Designing a minibinder against Armadillo repeat-containing protein 7

The binder covers a broad, mostly helical surface of Armadillo repeat-containing protein 7 from flowering plants (Mesangiospermae). One part of that surface is rich in leucines and other hydrophobic residues, while another mixes asparagines and tyrosines, with positively charged side chains scattered among them. The 91-residue minibinder meets it with an N-terminal loop and three helices.

Target sequence: MFTNAQRQVERTGRSGTPRDKYLQVGPIPPFLLLLPRDWCQRVLLLESILQICFLSINPFRLIERGQDLVTQFQNATDEESKEKIVANLANFAYDPFNYAFMRQLNVLELFLDCITEPNERLIEFGIGGICNSCVDPANALVIVQCGGIPLVIQCLSSPVRNTVTYALGALYYLCNPATKKEILKPDVVRIIREYASGAVNTSFSNMANAFLEKHVDS

Starting binder: MREFKEQEDIPKEDFYYIAVVGMLNTVKFIYKVMENPKKKIFIDDVIEDLEKMKRVARKVFEPGDPTLEFLLKLMNFLIKLLREIKKELDQ

Folding the sequences together gives this model.
Amino acid sequence: MFTNAQRQVERTGRSGTPRDKYLQVGPIPPFLLLLPRDWCQRVLLLESILQICFLSINPFRLIERGQDLVTQFQNATDEESKEKIVANLANFAYDPFNYAFMRQLNVLELFLDCITEPNERLIEFGIGGICNSCVDPANALVIVQCGGIPLVIQCLSSPVRNTVTYALGALYYLCNPATKKEILKPDVVRIIREYASGAVNTSFSNMANAFLEKHVDS
Amino acid sequence: MREFKEQEDIPKEDFYYIAVVGMLNTVKFIYKVMENPKKKIFIDDVIEDLEKMKRVARKVFEPGDPTLEFLLKLMNFLIKLLREIKKELDQ
């Protein structure tokens, strides 16, 4: 029973790094108390277990691994190796701790290069990496400054389902008051509305409607 | 909207890290659905993300590996919970 605040991990004197978000057990969110109590208990227990697992992971190894992957990509001569490396780099964007070193290692630029390639798997993994990374405003800014908006928009026309989904997800986070004129051109809005109708695919419909609700029809 | 990119040539330590973070992200998604039930439309996408992780886990770890069994139990727990939440919210 979780009637009290969860076990608290206090991190006094440390800077506010992205990893601190996963290490803190805060008060139970108010709306969680409105659901069946066994759901609340299960979610909080699982989160506590996962936070303990997360504390066992060495963050400095992650930086080394990211550097190794970038070097391997630069030295790779075959497409299959490049695909595997880009997929791995895209998955490192799961952890906000990695956002800063991804900028330092030019990983965002590497993803943008991938989506310009004829290799559809590189495009898919590259746009997936962009989608995973642009949740962070600093990464989104780098992507915009590198000319990423037109490249991401081109991915909306892909025949590959995941590429379209990731492009919609990326545009959701890239669109803000500074960028909306570049993104919300009539042709782009028309494509997104077509996806939202569900005529092409139900999965695109969910992402497209979320985009329209936040940025167009609000 | 961070999604797992499925591929099989990943070291065990890298995979363990990504899986733990991915499941923490799933917990955060559950909180977001509870805050805004309209986000239930993404539950199936999150389940598929966990299913991708399970497929890769079985290739990264040998059958019977205690770490594999632990990770599969946690991911299955999350998948079951997501399905129950979706069912409740669809009624």

Every structure here, and every gain, loss or tie in binding, is a computational estimate rather than a measurement. Each mutant is built from and compared with the reference, the best design so far, which is initially the starting binder. Swaps are always in the binder.

1. F42Y adds a hydroxyl to a helix 2 ring that rests against target N206, M207 and A210. The variant is predicted to bind about equally well, so the reference stays. The tyrosine only grazes target N206 and A210, and the salt bridge from binder K38 to target E213 disappears, suggesting that some loosening here is tolerable.

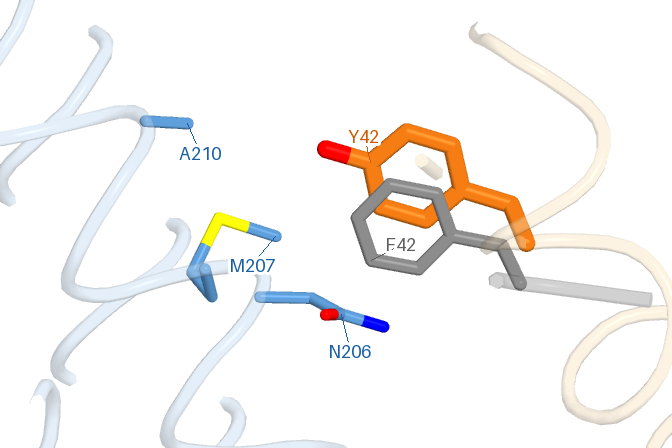
Binder swap F42Y beside target N206, M207 and A210, with the old side chain gray, the new one orange and target residues blue. In every panel, a dashed line is a polar contact in that particular model; the description keeps to bonds found in a majority of the models.

2. E3N+K38E+I41L alters the loop and helix 2. Binder E3 touches target Y166 and hydrogen-bonds through its backbone to N132, while binder K38 pairs with target E213 and binder I41 contacts target N206. When these swaps are introduced, the modelled complex is far weaker, and they are dropped. The N132 bond and the salt bridge vanish, and the leucine keeps only a backbone bond to N206. Reversing a charge near target E213 may contribute, but no swap is isolated.

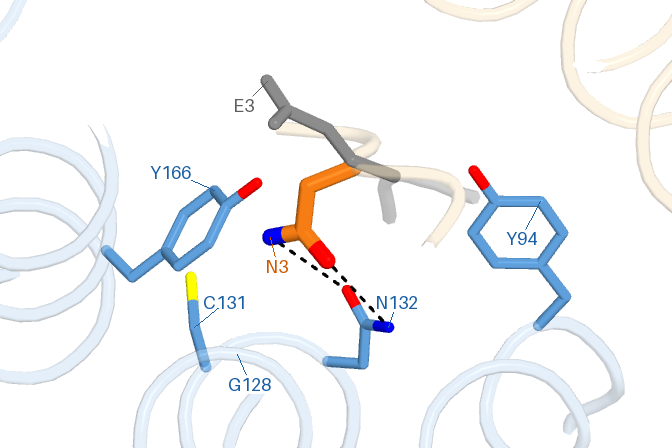
Binder swap E3N with target Y94, N132 and Y166.

3. K5R+Y17L+E84L changes separate regions. Binder K5 lies against target A87, N91, F125, G128 and Y166; binder Y17 sits among hydrophobic residues and hydrogen-bonds to target D95 and N98; binder E84 pairs with target R42. On this binder, the combination is expected to bind far more loosely and is discarded. The arginine gains a bond to Y166 but gives up most of the lysine's packing. Binder L17 keeps its hydrophobic neighbours but has no hydroxyl to bond with, and L84 cannot form a salt bridge. These losses may add up.

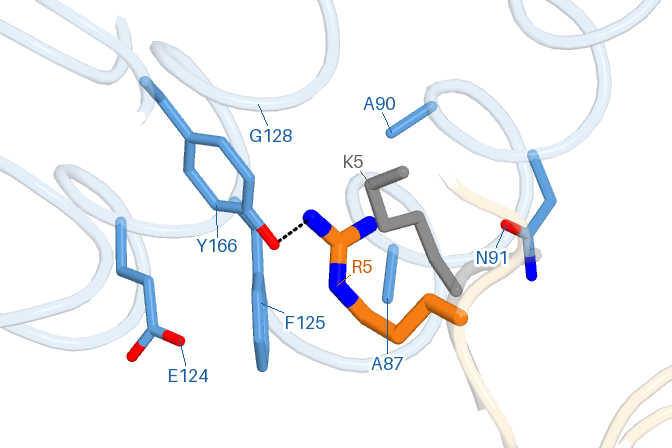
Binder swap K5R among target A87, N91, F125 and Y166.

4. F4L+I85R replaces a loop phenylalanine touching target N91 and Y94 and a helix 3 isoleucine touching target W39. This variant is predicted to bind worse and is not kept. The leucine holds Y94 but loses N91, while the arginine reaches target L35 as well as W39. Neighbouring loop residues also lose contacts, hinting that the phenylalanine ring helps seat the loop.

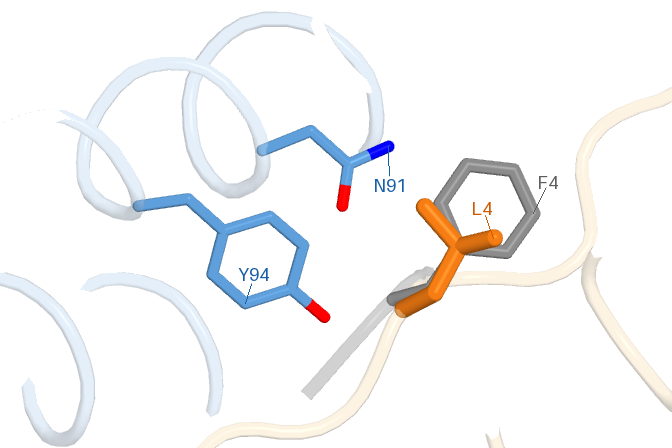
Binder swap F4L beside target N91 and Y94.

5. E6D+K38Q shortens a glutamate that only brushes target F125 and neutralizes the lysine paired with target E213. With both introduced, the computed complex is far weaker, and the reference stands. The mutant cannot be placed reliably on the target, so contacts cannot explain the result.

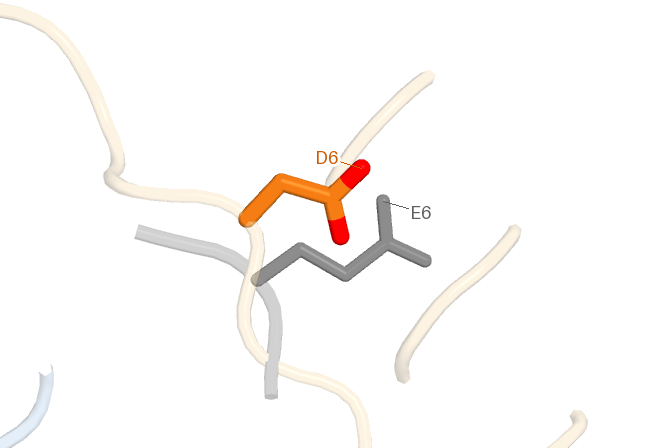
Binder swap E6D, with no target residue near enough to draw.

6. F70L+E84Y+I85L reworks helix 3, where F70 meets target I49 and C53, E84 pairs with target R42, and I85 touches target W39. Here the mutant is expected to bind much like the reference, which remains. The leucines make only glancing contact, and the tyrosine lies against target P36. Binder F77 picks up target W39 and V43, perhaps offsetting the losses.

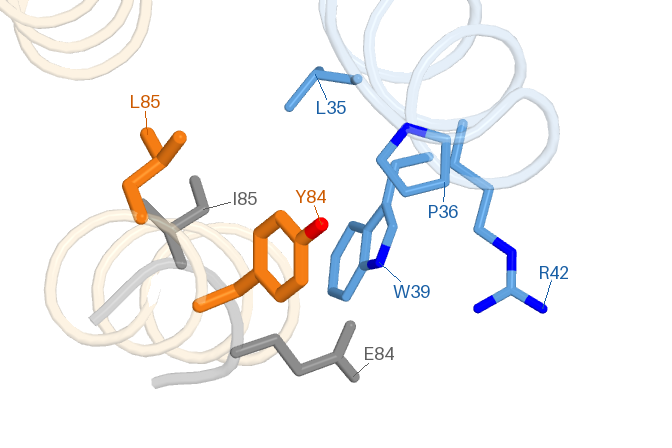
Binder swaps E84Y+I85L near target L35, P36, W39 and R42.

7. R2Q+N25P+L81A involves binder R2 and N25, which both hydrogen-bond to the backbone of target Y94, and binder L81, which touches target W39 and V43. The variant binds far worse in the prediction and is set aside. Both of those bonds go, as does the bond from binder N25 to target Y22, and the alanine loses V43. Proline lacks the backbone NH that a helix relies on, making it a plausible, though unproven, cause.

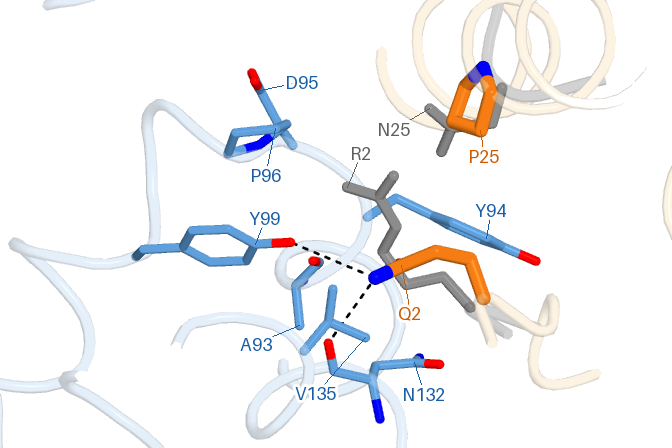
Binder swaps R2Q+N25P around target Y94, Y99 and N132.

8. N25D+F77Y+E88R replaces the asparagine bonded to target Y22 and Y94, a phenylalanine against target R42 and L46, and a glutamate against target W39. When these are introduced, the modelled complex is weaker, so none carries forward. The tyrosine adds a hydrogen bond to R42 and the arginine keeps W39, but the aspartate merely touches Y94. Aspartate cannot donate hydrogen bonds as asparagine does, which may be part of the cost.

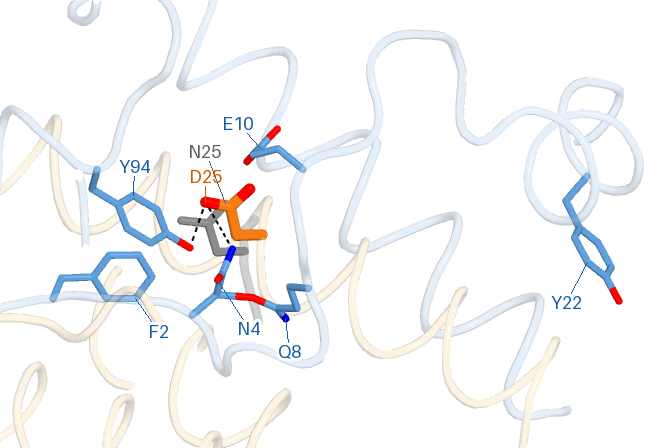
Binder swap N25D with target residues including Y22 and Y94.

9. Q7S+N25D+E84R repeats the aspartate swap alongside changes to binder Q7, which touches target A87 and bonds to N88, and binder E84, the partner of target R42. This combination is computed to bind about as well as the reference and is not adopted. The serine and aspartate make only faint contact, and the arginine settles against target P36. N25D is thus tolerated in this company, so its lost bonds do not fully explain mutant 8.

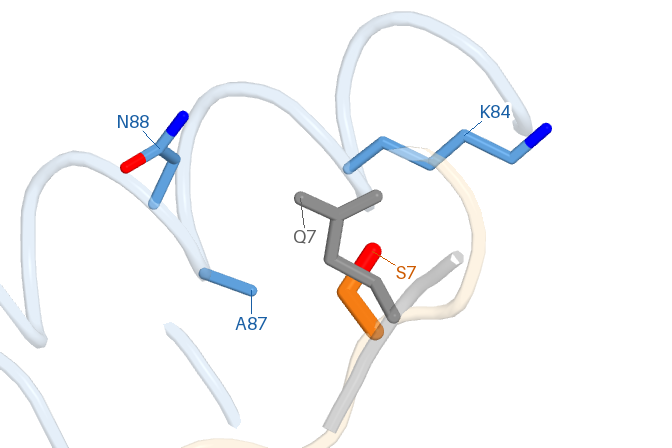
Binder swap Q7S beside target K84, A87 and N88.

10. L74I moves the branch point of a helix 3 side chain touching target L46 and I49. The variant is predicted to bind about equally, leaving the reference in place. Isoleucine retains only L46, and binder E84 loses its salt bridge to target R42. As in mutants 6 and 9, binder F77 gains target W39, so helix 3 seems able to trade contacts at little cost.

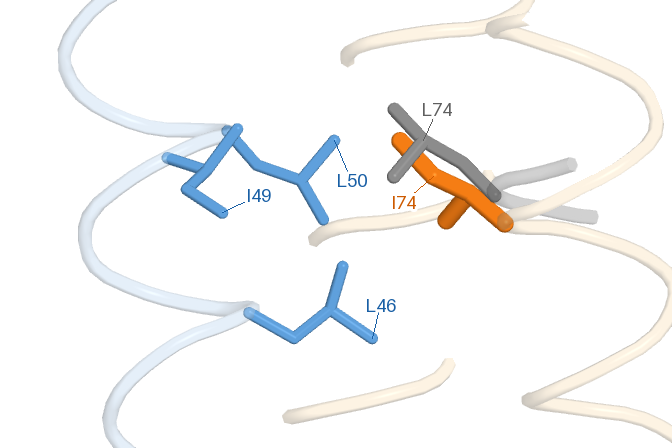
Binder swap L74I against target L46, I49 and L50.

11. E3A trims the loop glutamate that touches target Y166 and bonds through its backbone to target N132. When it is introduced, the predicted complex is tighter, and this mutant becomes the reference. Alanine preserves both contacts, while binder I10 meets target N88 and binder Q7 loses its bond there. The carboxylate appears unnecessary, and removing it may spare the cost of partly burying a charge.

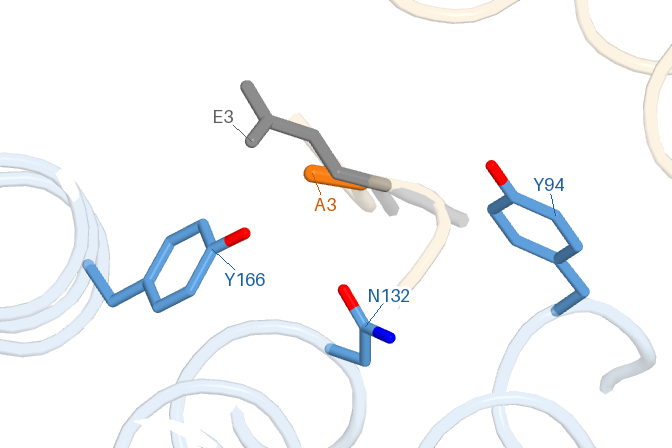
Binder swap E3A with target Y94, N132 and Y166.

12. F42M puts a flexible chain in place of the ring that now touches target N206 and M207. On this binder, the swap is expected to loosen binding, so phenylalanine stays. Methionine only skims those residues. Tyrosine also made light contact yet was tolerated, so an aromatic ring may matter in a way the contacts do not reveal.

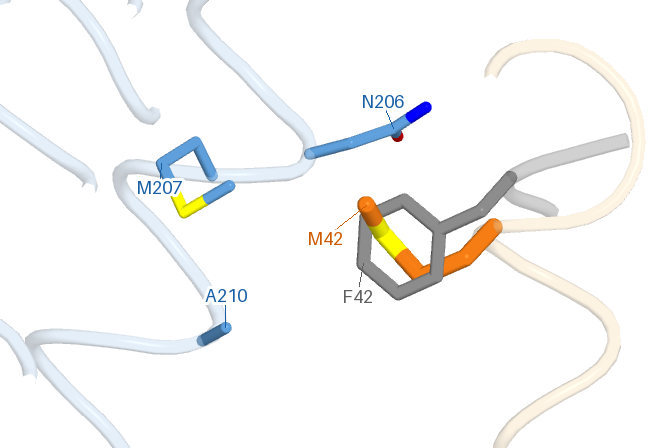
Binder swap F42M beside target N206, M207 and A210.

13. M1F+K5V+I85R changes a methionine that just brushes target C131, N132 and Y173, the lysine lying near target A87 and F125, and the isoleucine on target W39. The variant is predicted to bind better, and all three swaps join E3A in the reference. Binder F1 spreads across target G169, Y172, Y173, M207 and A210, with a backbone bond to Y173. Binder V5 fits against target A87, A90, F125 and G128, keeping the backbone bond to N91, and binder R85 adds target L35. Hydrophobic packing by the loop is a likely reason, since I85R also appeared in the weaker mutant 4, but credit cannot be divided.

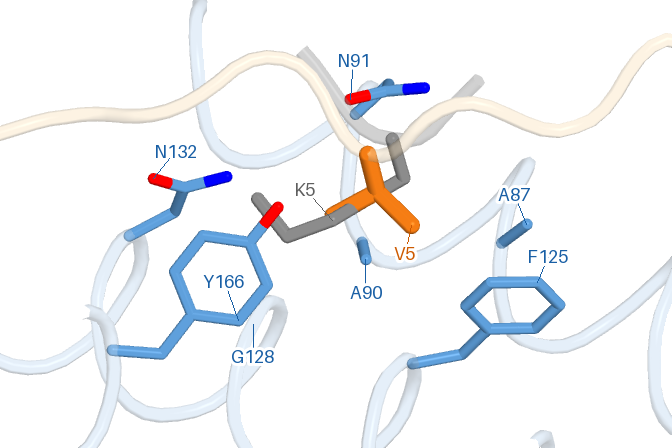
Binder swap K5V among target A87, A90, N91, F125 and G128.

14. D14N+E84D+R85K makes chemically modest changes. Binder D14 forms a salt bridge with target R65, bonds to N88 and touches F92; binder E84 pairs with target R42; binder R85 lies on target L35 and W39. With these introduced, the computed complex is far weaker, and the reference holds. The asparagine contacts only R65, through packing and a hydrogen bond, the shorter aspartate misses R42, and the lysine loses L35. Because earlier mutants tolerate losing the R42 bridge, D14N is the leading suspect, though it is not tested alone.

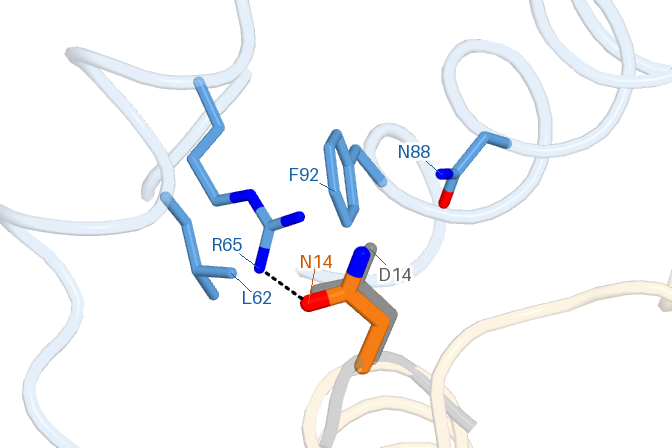
Binder swap D14N near target R65, N88 and F92.

15. R2P+F77E replaces the arginine hydrogen-bonded to target Y94 and Y99 and the phenylalanine against target R42 and L46. On this binder, the pair is predicted to tighten binding, and both swaps are kept. The glutamate forms a salt bridge with R42 while still touching L46. The proline rests on Y94, and binder I18 gains a backbone bond there, although binder F4 loses one and F1 sheds packing. Charge pairing and a stiffer loop could each contribute.

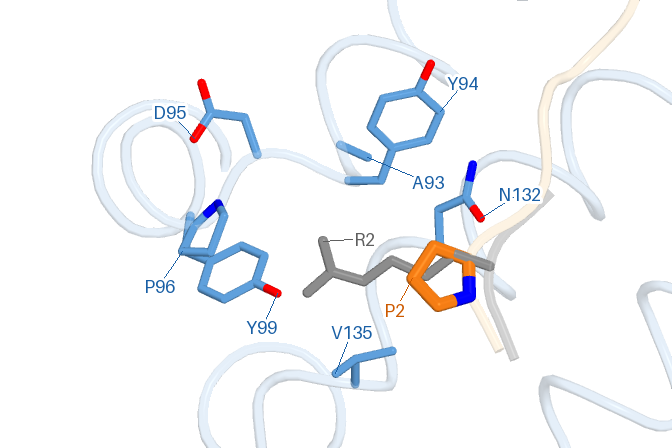
Binder swap R2P with target Y94, Y99, N132 and V135.

The best design overall is mutant 15, which carries M1F+R2P+E3A+K5V+F77E+I85R and is predicted to bind far better than the starting binder.

Final binder: FPAFVEQEDIPKEDFYYIAVVGMLNTVKFIYKVMENPKKKIFIDDVIEDLEKMKRVARKVFEPGDPTLEFLLKLMNELIKLLRERKKELDQ

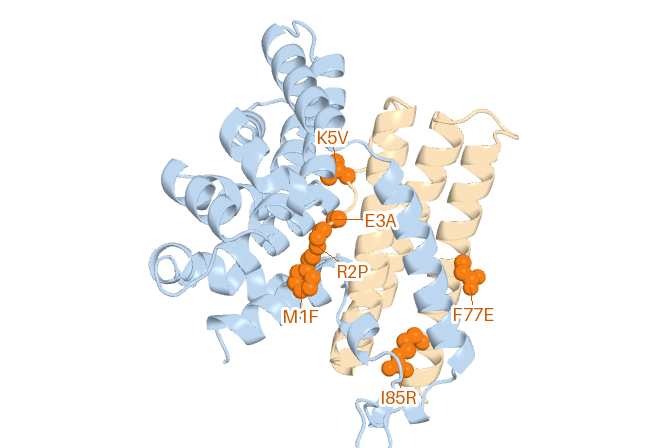
The final complex, with the target pale blue, the binder pale orange and side chains that differ from the start as orange spheres.

For this target, the predictions favor a nonpolar start to the binder's loop: F1, P2, a small A3, an aromatic F4 and a compact V5, with backbone hydrogen bonds to target Y173, N132 and N91. Of the retained swaps, only E3A shows its benefit alone.

Much of the modelled interface rests on helix 1. Binder D14 offers an acid to target R65, Y17 combines ring packing with bonds to target D95 and N98, and N25 bonds to the backbone of target Y94. Hydrophobic binder V20, V21, M23 and L24 cover the area around target L50 and F54, though they are never varied. Elsewhere in the binder, the predictions favor an aromatic residue at 42, hydrophobic residues at 74, 78 and 81, and, alongside P2, an acid at 77 facing target R42. Binder positions 7, 70, 84 and 85 look more forgiving.

The predictions argue against methionine at binder position 42. More tentatively, because the swaps come in groups, they disfavor removing the rings at 4 and 17, placing arginine at 5, neutralizing D14, putting proline in helix 1 at 25, and replacing K38, even though its salt bridge appears dispensable.